The surface our binder covers belongs to a bacterial thioesterase. It is a stretch of β-sheet bordered by loops, with small hydrophobic side chains on the strands and several positive charges around the rim. The binder is a 68-residue miniprotein that lays its second and third helices across this patch.

Here is the target: MTDASRTNASRTSASRTDAPAPQRADYRHFLVVPTRWMDNDVYGHVNNVVYYSYFDTVINRYLIDEGGLDIVNGPVIGLAAESHCRYRRAVAFPTDLDAGLRVGKLGRSSVRYDIALFPRGEPDAAAEGWFVHVFVDRGTRRPAPLPDRLREALARLA

And here is the starting binder: SDEAEELYNLLKAALDSDDDEEAEEYYYEAIELLFAIEDDDEDYEKYEDEYDKAMDLLVKLIQRKQSQ

Folding the sequences together gives this model.
């Protein structure tokens, strides 16, 4: 049973800059993601669109390395349904990022990941966001349940 | 079950809308609802078919966006 009052509260549109900053301790898994020369735009900072590639990197490396996702021949494919990134401060090559990952919601065929990007050596995140996968059967392209190993790996990050 | 039916209706509205902005509003609402629905064993077991139908529509929407 879904609590309607909790549903309404969770649907408030207020994502404010005064919300508490994410802490490293909020995240279950970390991957070092180097920024690259080409990530900087002409003004000397990582272009906003590149931040989503860092989200994809930490997510998919975890799915492959720990979840056993076989991107070439596996029975399921993750489709990107929606994502969001909140930018707190600029980052530039050659700074490395500690990408923190946790699972915010683990559904039957869907997963919400929560991510934060911490410049290495610094306590405060430069960006945070979320990303949604919906998994489908590779052949039929219809929603499919997560394979057991993938579900278990994701459950460790909940 | 009301949440699963609401999810289906939002996704159906997004698929059926002729107005791109309106369709995106329905889609965004559906994504928010999907992750507000609590995992309740009784509700999921009772209304699993409605949830599965909603997820089929969601996949259709995702795939339609990618083919554009």
């Amino acid at each position: 049973m879904t609590d309607a009052s909790r549903t309404n509260a969770s649907r408030t549109s207020a994502s404010r800059t005064d919300a508490p900053a994410p802490q490293r301790a909020d995240y279950r898994h970390f991957l070092v993601v180097p920024t690259r020369w080409m990530d900087n735009d002409v003004y000397g900072h990582v272009n906003n669109v590149v931040y989503y590639s860092y989200f994809d990197t930490v997510i998919n490396r975890y799915l492959i390395d720990e979840g056993g996702l076989d991107i070439v021949n596996g029975p399921v494919i993750g489709l990107a349904a929606e994502s969001h990134c909140r930018y707190r401060r600029a980052v530039a090559f050659p700074t490395d990022l500690d990408a923190g990952l946790r699972v915010g919601k683990l559904g039957r065929s869907s997963v919400r990941y929560d991510i934060a990007l911490f410049p290495r050596g610094e306590p405060d995140a430069a960006a945070e966001g979320w990303f949604v996968h919906v998994f489908v059967d590779r052949g039929t392209r219809r929603p499919a349940p997560l394979p057991d190993r993938l579900r278990e790996a994701l459950a460790r990050l909940a | 079950s009301d949440e699963a039916e609401e999810l289906y209706n939002l996704l159906k509205a997004a698929l059926d809308s002729d107005d791109d902005e309106e369709a995106e509003e329905y889609y965004y609402e559906a994504i928010e609802l999907l992750f507000a629905i609590e995992d309740d064993d009784e509700d999921y077991e009772k209304y699993e078919d409605e949830y599965d139908k909603a997820m089929d529509l969601l996949v259709k929407l995702i795939q339609r966006k990618q083919s554009q």

At the outset, binder Tyr27 hydrogen-bonds to the backbone of target Ala81, and binder Phe35 rests against target Lys105, Val111, Arg112 and Val132. On helix 3, Met55, Leu58, Val59 and Ile62 together cover the target's Leu79, Ala81, Val134, Val136 and Pro143, while Asp52 and Asp56 pair with its Arg108 and Arg142, respectively.

Every structure and outcome here is a model's prediction, and none has been checked by experiment. At each step we compare a variant with the parent sequence, meaning the best design so far. Edits are always in the binder.

We begin with I31T, D43Q and D52S. Ile31, on helix 2, only grazes target Ala81, Glu82 and Trp130, Asp43 has no lasting partner, and Asp52 makes its salt bridge to target Arg108. The variant ranks worse. The binder shifts, Thr31 settles against target Glu82, and neither Gln43 nor Ser52 holds a contact. Losing the salt bridge may contribute, but we cannot separate the edits.

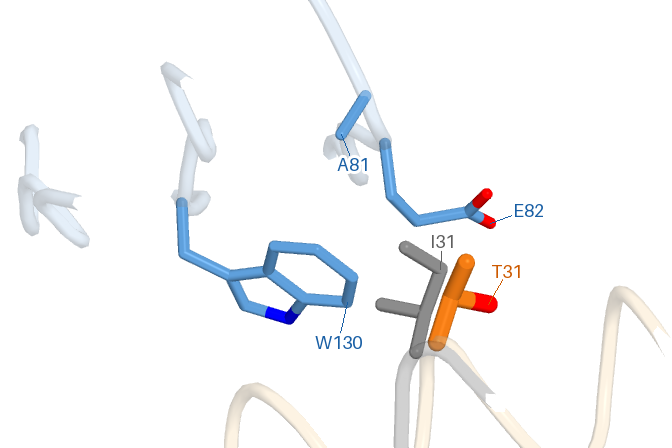
I31T near target Ala81, Glu82 and Trp130, with the old side chain in gray, the new one in orange and target residues in blue. Each close-up shows one of several predicted models, with close polar atoms joined by dashes; the text counts only contacts that most of the models share.

Next, I31A alone shortens that same lightly touching isoleucine. Predicted binding is reduced, and the model can no longer place the binder with confidence. Perhaps the bulk of Ile31 helps seat helix 2 more than its faint contacts suggest.

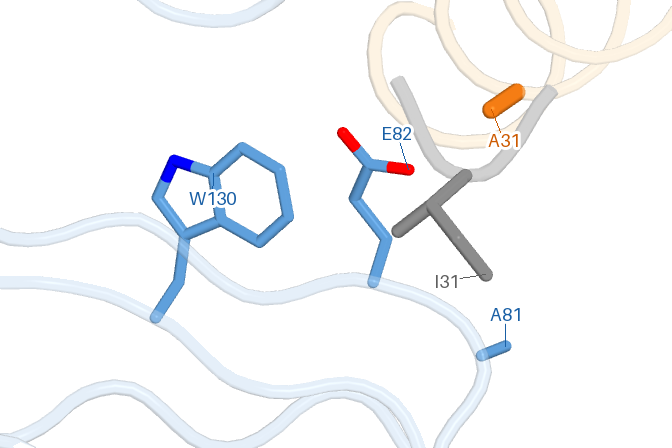
I31A with target Ala81, Glu82 and Trp130.

Q63V takes us near the end of helix 3, where glutamine brushes target Leu79 and Arg141. The edit is predicted to be neutral. Valine still only skims Leu79, so the added hydrophobicity seems to find little use, and we keep glutamine.

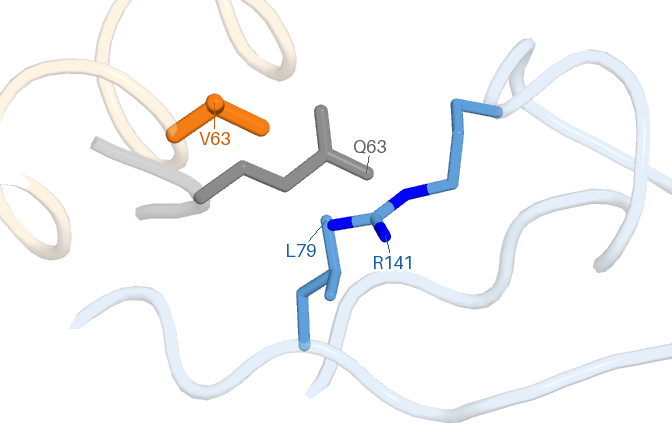
Q63V with target Leu79 and Arg141.

Y44L replaces a tyrosine early in helix 3 that has no regular contact with the target. This design ranks better and becomes the parent sequence. Leu44 finds no regular partner either, although binder Gln63 now lies against target Leu79. Leucine favors helices, so the benefit may be indirect.

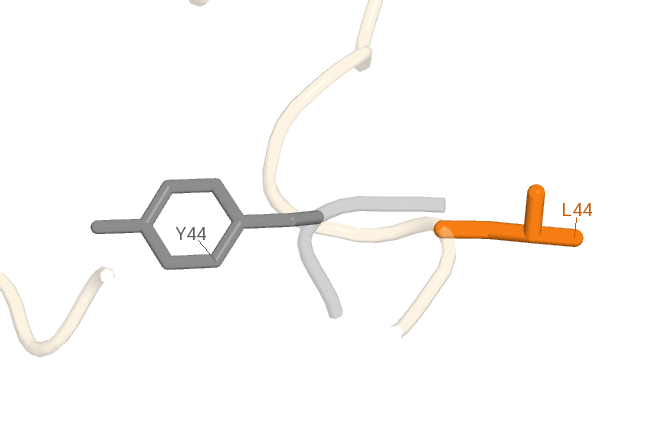
Y44L, with no target residue near enough to draw.

Now come M55Q, L58Y and I62F, on the hydrophobic face of helix 3. All three original residues touch target Val134; Met55 also reaches Pro143, and Ile62 reaches Leu79 and Ala81. The modelled interface deteriorates sharply, leaving no reliable placement. A polar amide and two bulkier rings may be more than this nonpolar patch can accommodate together.

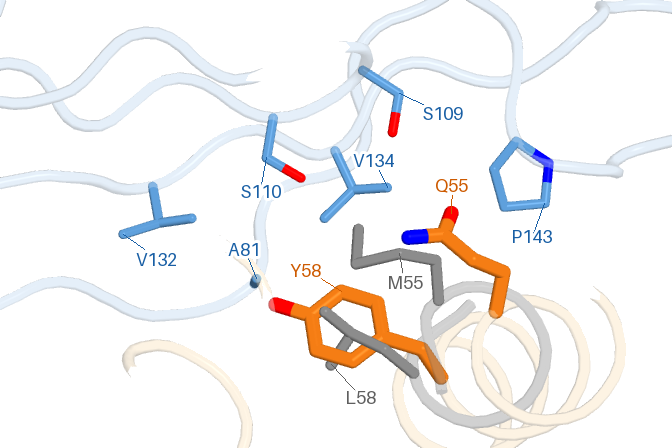
M55Q and L58Y with target residues including Ala81, Val132, Val134 and Pro143.

With Y28S, we remove a helix 2 ring that leans on target His84. Predicted binding is essentially unchanged. Ser28 hydrogen-bonds to target Glu82, and binder Tyr27 and Phe35 gain packing, but binder Met55 and Leu58 lose target Val134, and Ile31 loses target Trp130. The gains and losses appear to cancel, and the edit is not kept.

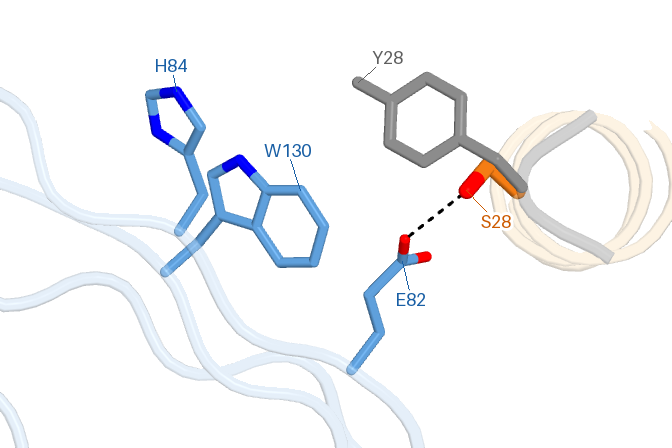
Y28S with target Glu82, His84 and Trp130.

D41A changes an aspartate at the start of helix 3 that makes no persistent target contact. The variant is predicted to bind more tightly, so we carry it forward. The contacts do not explain this: Ala41 has none, and binder Ile31 and Met55 actually lose some packing. Removing a charge from a very acidic stretch might steady the helix.

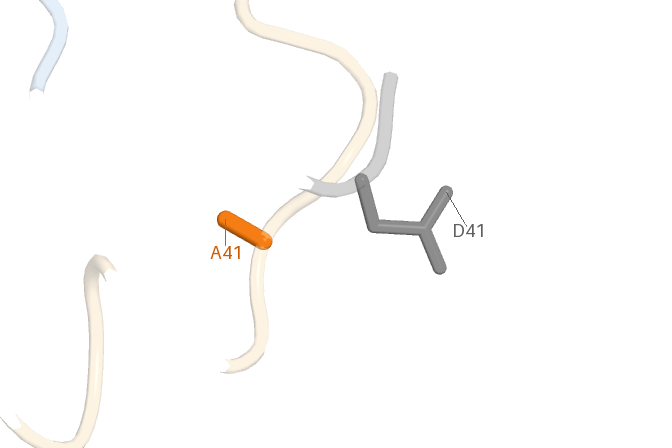
D41A, with no target residue within drawing range.

E3M lies on helix 1, where the glutamate does not engage the target. It is predicted to be deleterious, and we set it aside. Methionine makes no contact either. Elsewhere, binder Glu48 pairs with target Arg108, while binder Asp39 and Tyr47 come away from target Lys105 and Arg108, respectively. Why so remote an edit matters is unclear.

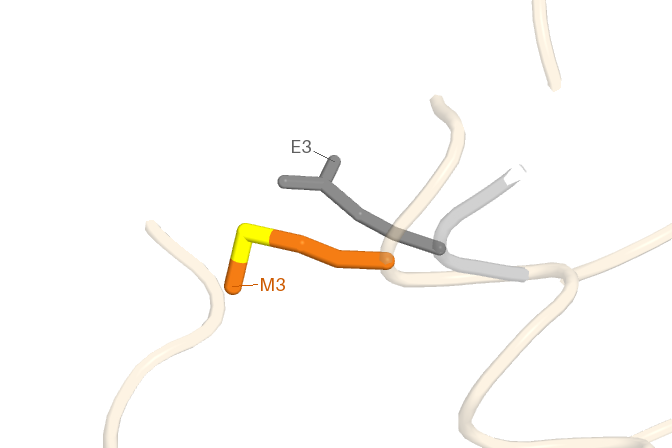
E3M, with no target residue close enough to show.

D52E lengthens the acid that pairs with target Arg108 by one methylene. The design ranks worse. Glu52 keeps the salt bridge and binder Glu48 joins in, but binder Tyr47 no longer lies against that arginine. In this setting, the extra charge pairing may not repay the lost packing.

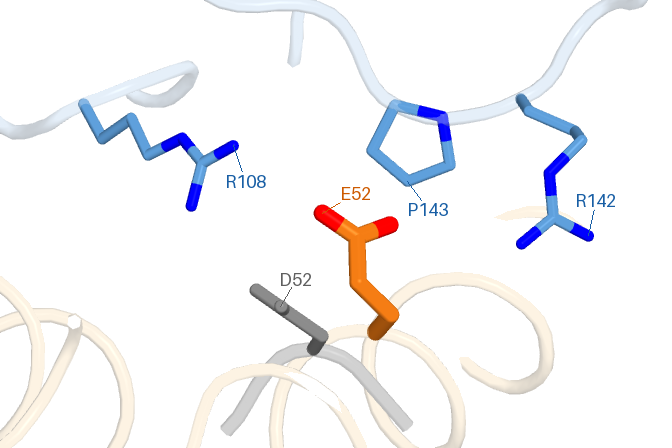
D52E with target Arg108, Arg142 and Pro143.

The next step combines F35G, E38D and L44M. Phe35 sits against target Lys105, Arg112 and Val132, and Glu38 touches target Gly107 and hydrogen-bonds to Ser110. In the current parent sequence, Leu44 contacts target Arg108. The variant ranks about level and is not adopted. Gly35 and Asp38 merely graze target Lys105, and Met44 has no stable partner. Binder Ile31, however, gains target Glu82 and Trp130, and binder Ile37 makes a backbone hydrogen bond to Lys105. These contacts may compensate, even for the loss of a whole ring.

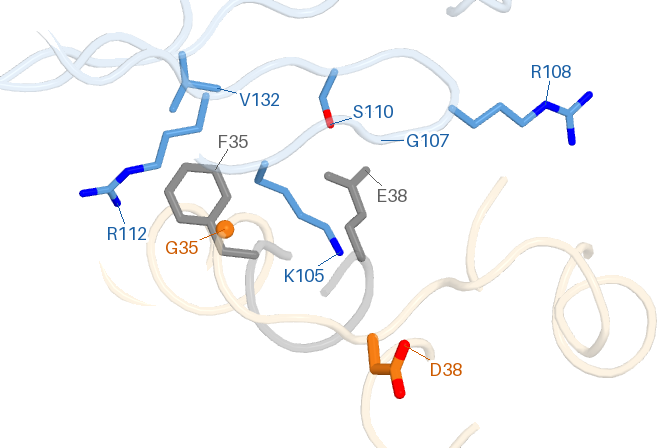
F35G and E38D with target residues including Lys105, Gly107, Ser110, Arg112 and Val132.

Consider now E38K, Y51F, D56G and Q63H. Glu38 holds target Gly107 and Ser110, Tyr51 lies on target Arg108, Asp56 pairs with target Arg142, and Gln63 touches target Leu79. Predicted binding is greatly reduced, with no dependable binding arrangement. Plausible causes include placing a lysine beside a positive rim, removing a salt-bridging acid, and putting flexible glycine in mid-helix.

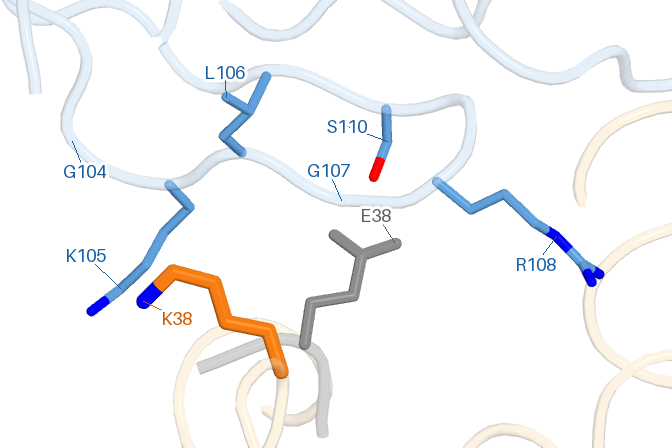
E38K, overlaid on the earlier design's pose, with target residues including Lys105, Gly107, Arg108 and Ser110.

Then we have F35Q, Y47G, V59K and Q63Y. Phe35 covers target Lys105, Arg112 and Val132, while Tyr47 meets target Arg108, Val59 meets Val136 and Pro143, and Gln63 meets Leu79. This set ranks far worse, and the model settles on no convincing complex. Since a variant lacking Phe35 has already held level, suspicion also falls on the other edits, particularly a charged lysine facing nonpolar residues.

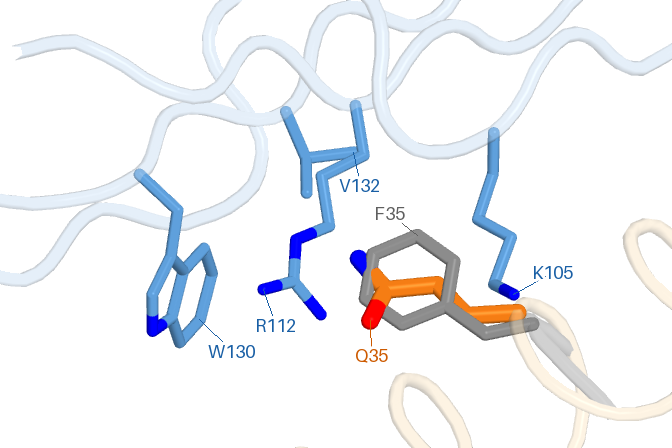
F35Q, superimposed on the earlier design's pose, with target Lys105, Arg112, Trp130 and Val132.

Q63R on its own replaces the glutamine lying against target Leu79. The variant is predicted to bind more weakly. Arg63 lies alongside target Arg141, bringing like charges together. Repulsion is a reasonable reading, given that uncharged valine was tolerated here.

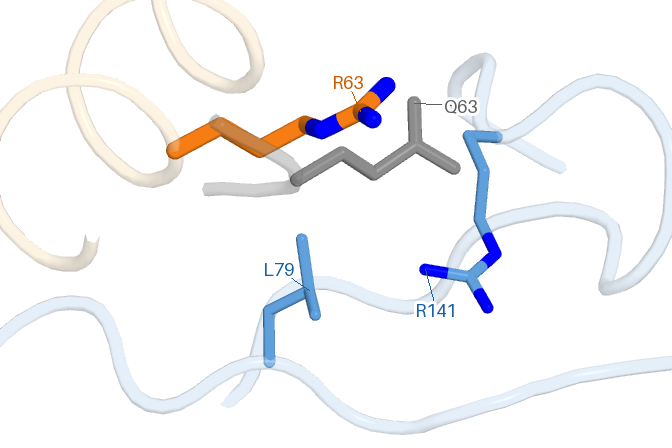
Q63R with target Leu79 and Arg141.

We turn to F35Y, E38K and L58Y. Phe35 again starts against target Lys105, Arg112 and Val132, Glu38 against target Gly107 and Ser110, and Leu58 now just brushes target Val134. The modelled interface deteriorates badly, and the binder's position becomes uncertain. E38K and L58Y have each appeared in another steep decline, which makes both suspect, though neither has been tried alone.

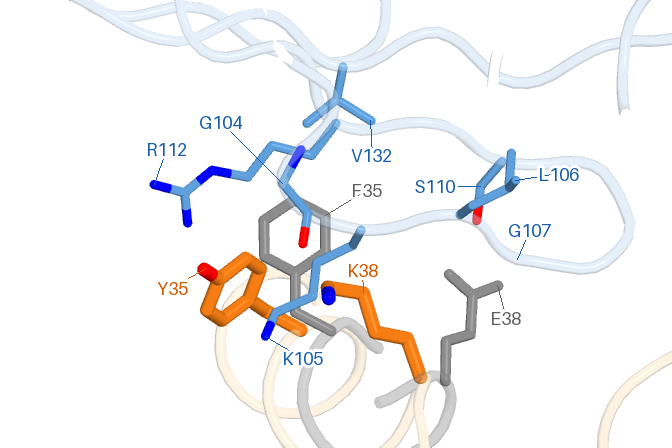
F35Y and E38K, laid over the earlier design's pose, with target residues including Lys105, Gly107, Ser110 and Arg112.

Another step brings together Y28S, D52E and M55F. Tyr28 currently rests on target Trp130, Asp52 pairs with target Arg108, and Met55 touches target Pro143. Predicted binding is greatly improved, and this becomes the parent sequence. The binder shifts, and Phe55 spreads over target Val134, Val136 and Pro143. Glu52 pairs with target Arg142 and touches Pro143, while Ser28 hydrogen-bonds to target Glu82. Along helix 2, Ile31 gains target Val132, Glu32 pairs with target Lys105 in place of Asp39, and Glu38 bonds to the backbone of target Arg108.

A broad ring on a nonpolar patch is an attractive explanation, since Y28S alone was neutral and D52E alone ranked worse. But M55F is never isolated, and the three may depend on one another in the shifted pose.

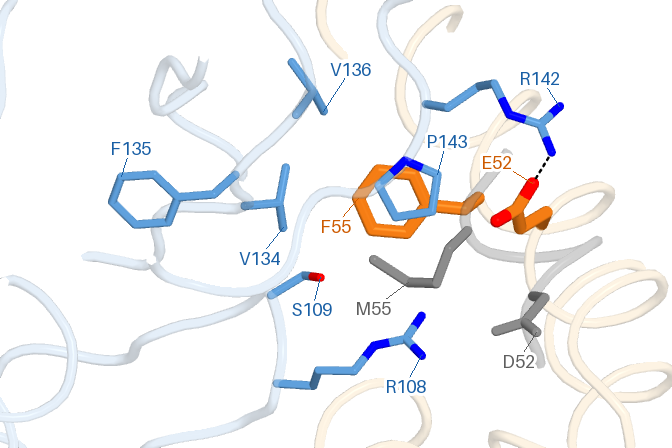
M55F and D52E with target residues including Arg108, Val134, Val136, Arg142 and Pro143.

Now take E3M, D39N, D43V and S67A, which span all three helices. None of the old residues has a consistent target contact in the parent sequence. The variant ranks better, and all four edits are kept. Only Asn39 gains a partner, hydrogen-bonding to the backbone of target Leu106, while binder Glu38 loses its packing on target Arg108. The new bond may help, as may shedding acids from a highly charged binder. E3M alone ranked worse earlier, so being kept here does not show that it helps.

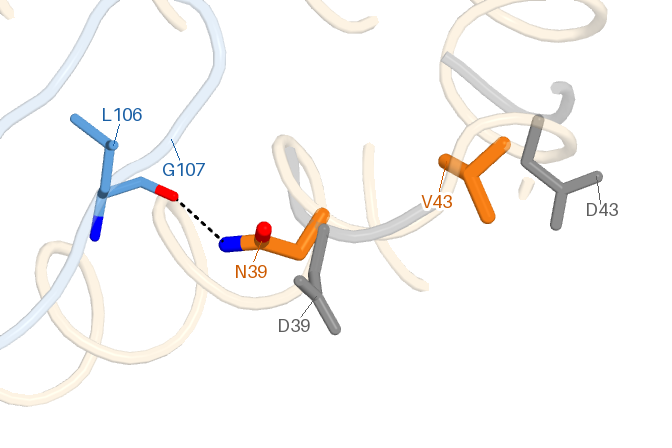
D39N and D43V with target Leu106 and Gly107.

That variant is the best overall. It ranks far better than the start, has a confidently predicted interface, and carries E3M, Y28S, D39N, D41A, D43V, Y44L, D52E, M55F and S67A.

Its sequence is: SDMAEELYNLLKAALDSDDDEEAEEYYSEAIELLFAIENDAEVLEKYEDEYEKAFDLLVKLIQRKQAQ

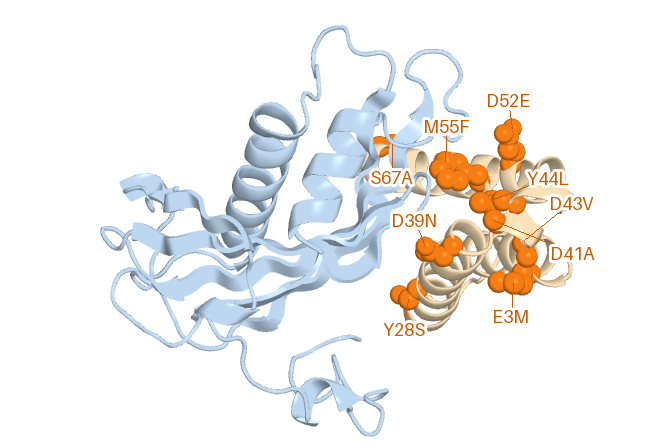
The whole final complex, with the target in pale blue, the binder in pale orange and side chains that differ from the start as orange spheres.

So what does this target want? The predictions favor a hydrophobic center, with binder Phe55 over target Val134, Val136 and Pro143, Val59 and Ile62 around target Leu79, and Ile31 on target Val132. Binder Phe35 packs broadly beside it, although its loss can apparently be offset.

Around the rim, they favor acids facing positive charges: binder Glu32, Glu48 and Glu52 meet target Lys105, Arg108 and Arg142, respectively. Hydrogen bonds complete the fit, from binder Tyr27 and Ser28 to target Ala81 and Glu82, and from binder Glu38 and Asn39 to the target stretch from Leu106 to Ser110. They also favor leucine at binder position 44 and alanine at 41, perhaps for the helix's own sake.

The predictions argue against shrinking binder Ile31 and against arginine at position 63. More tentatively, because these come only in combinations, they discourage lysine at 38 or 59, glutamine at 55, glycine within helix 3, and bulky rings at 58 or 62.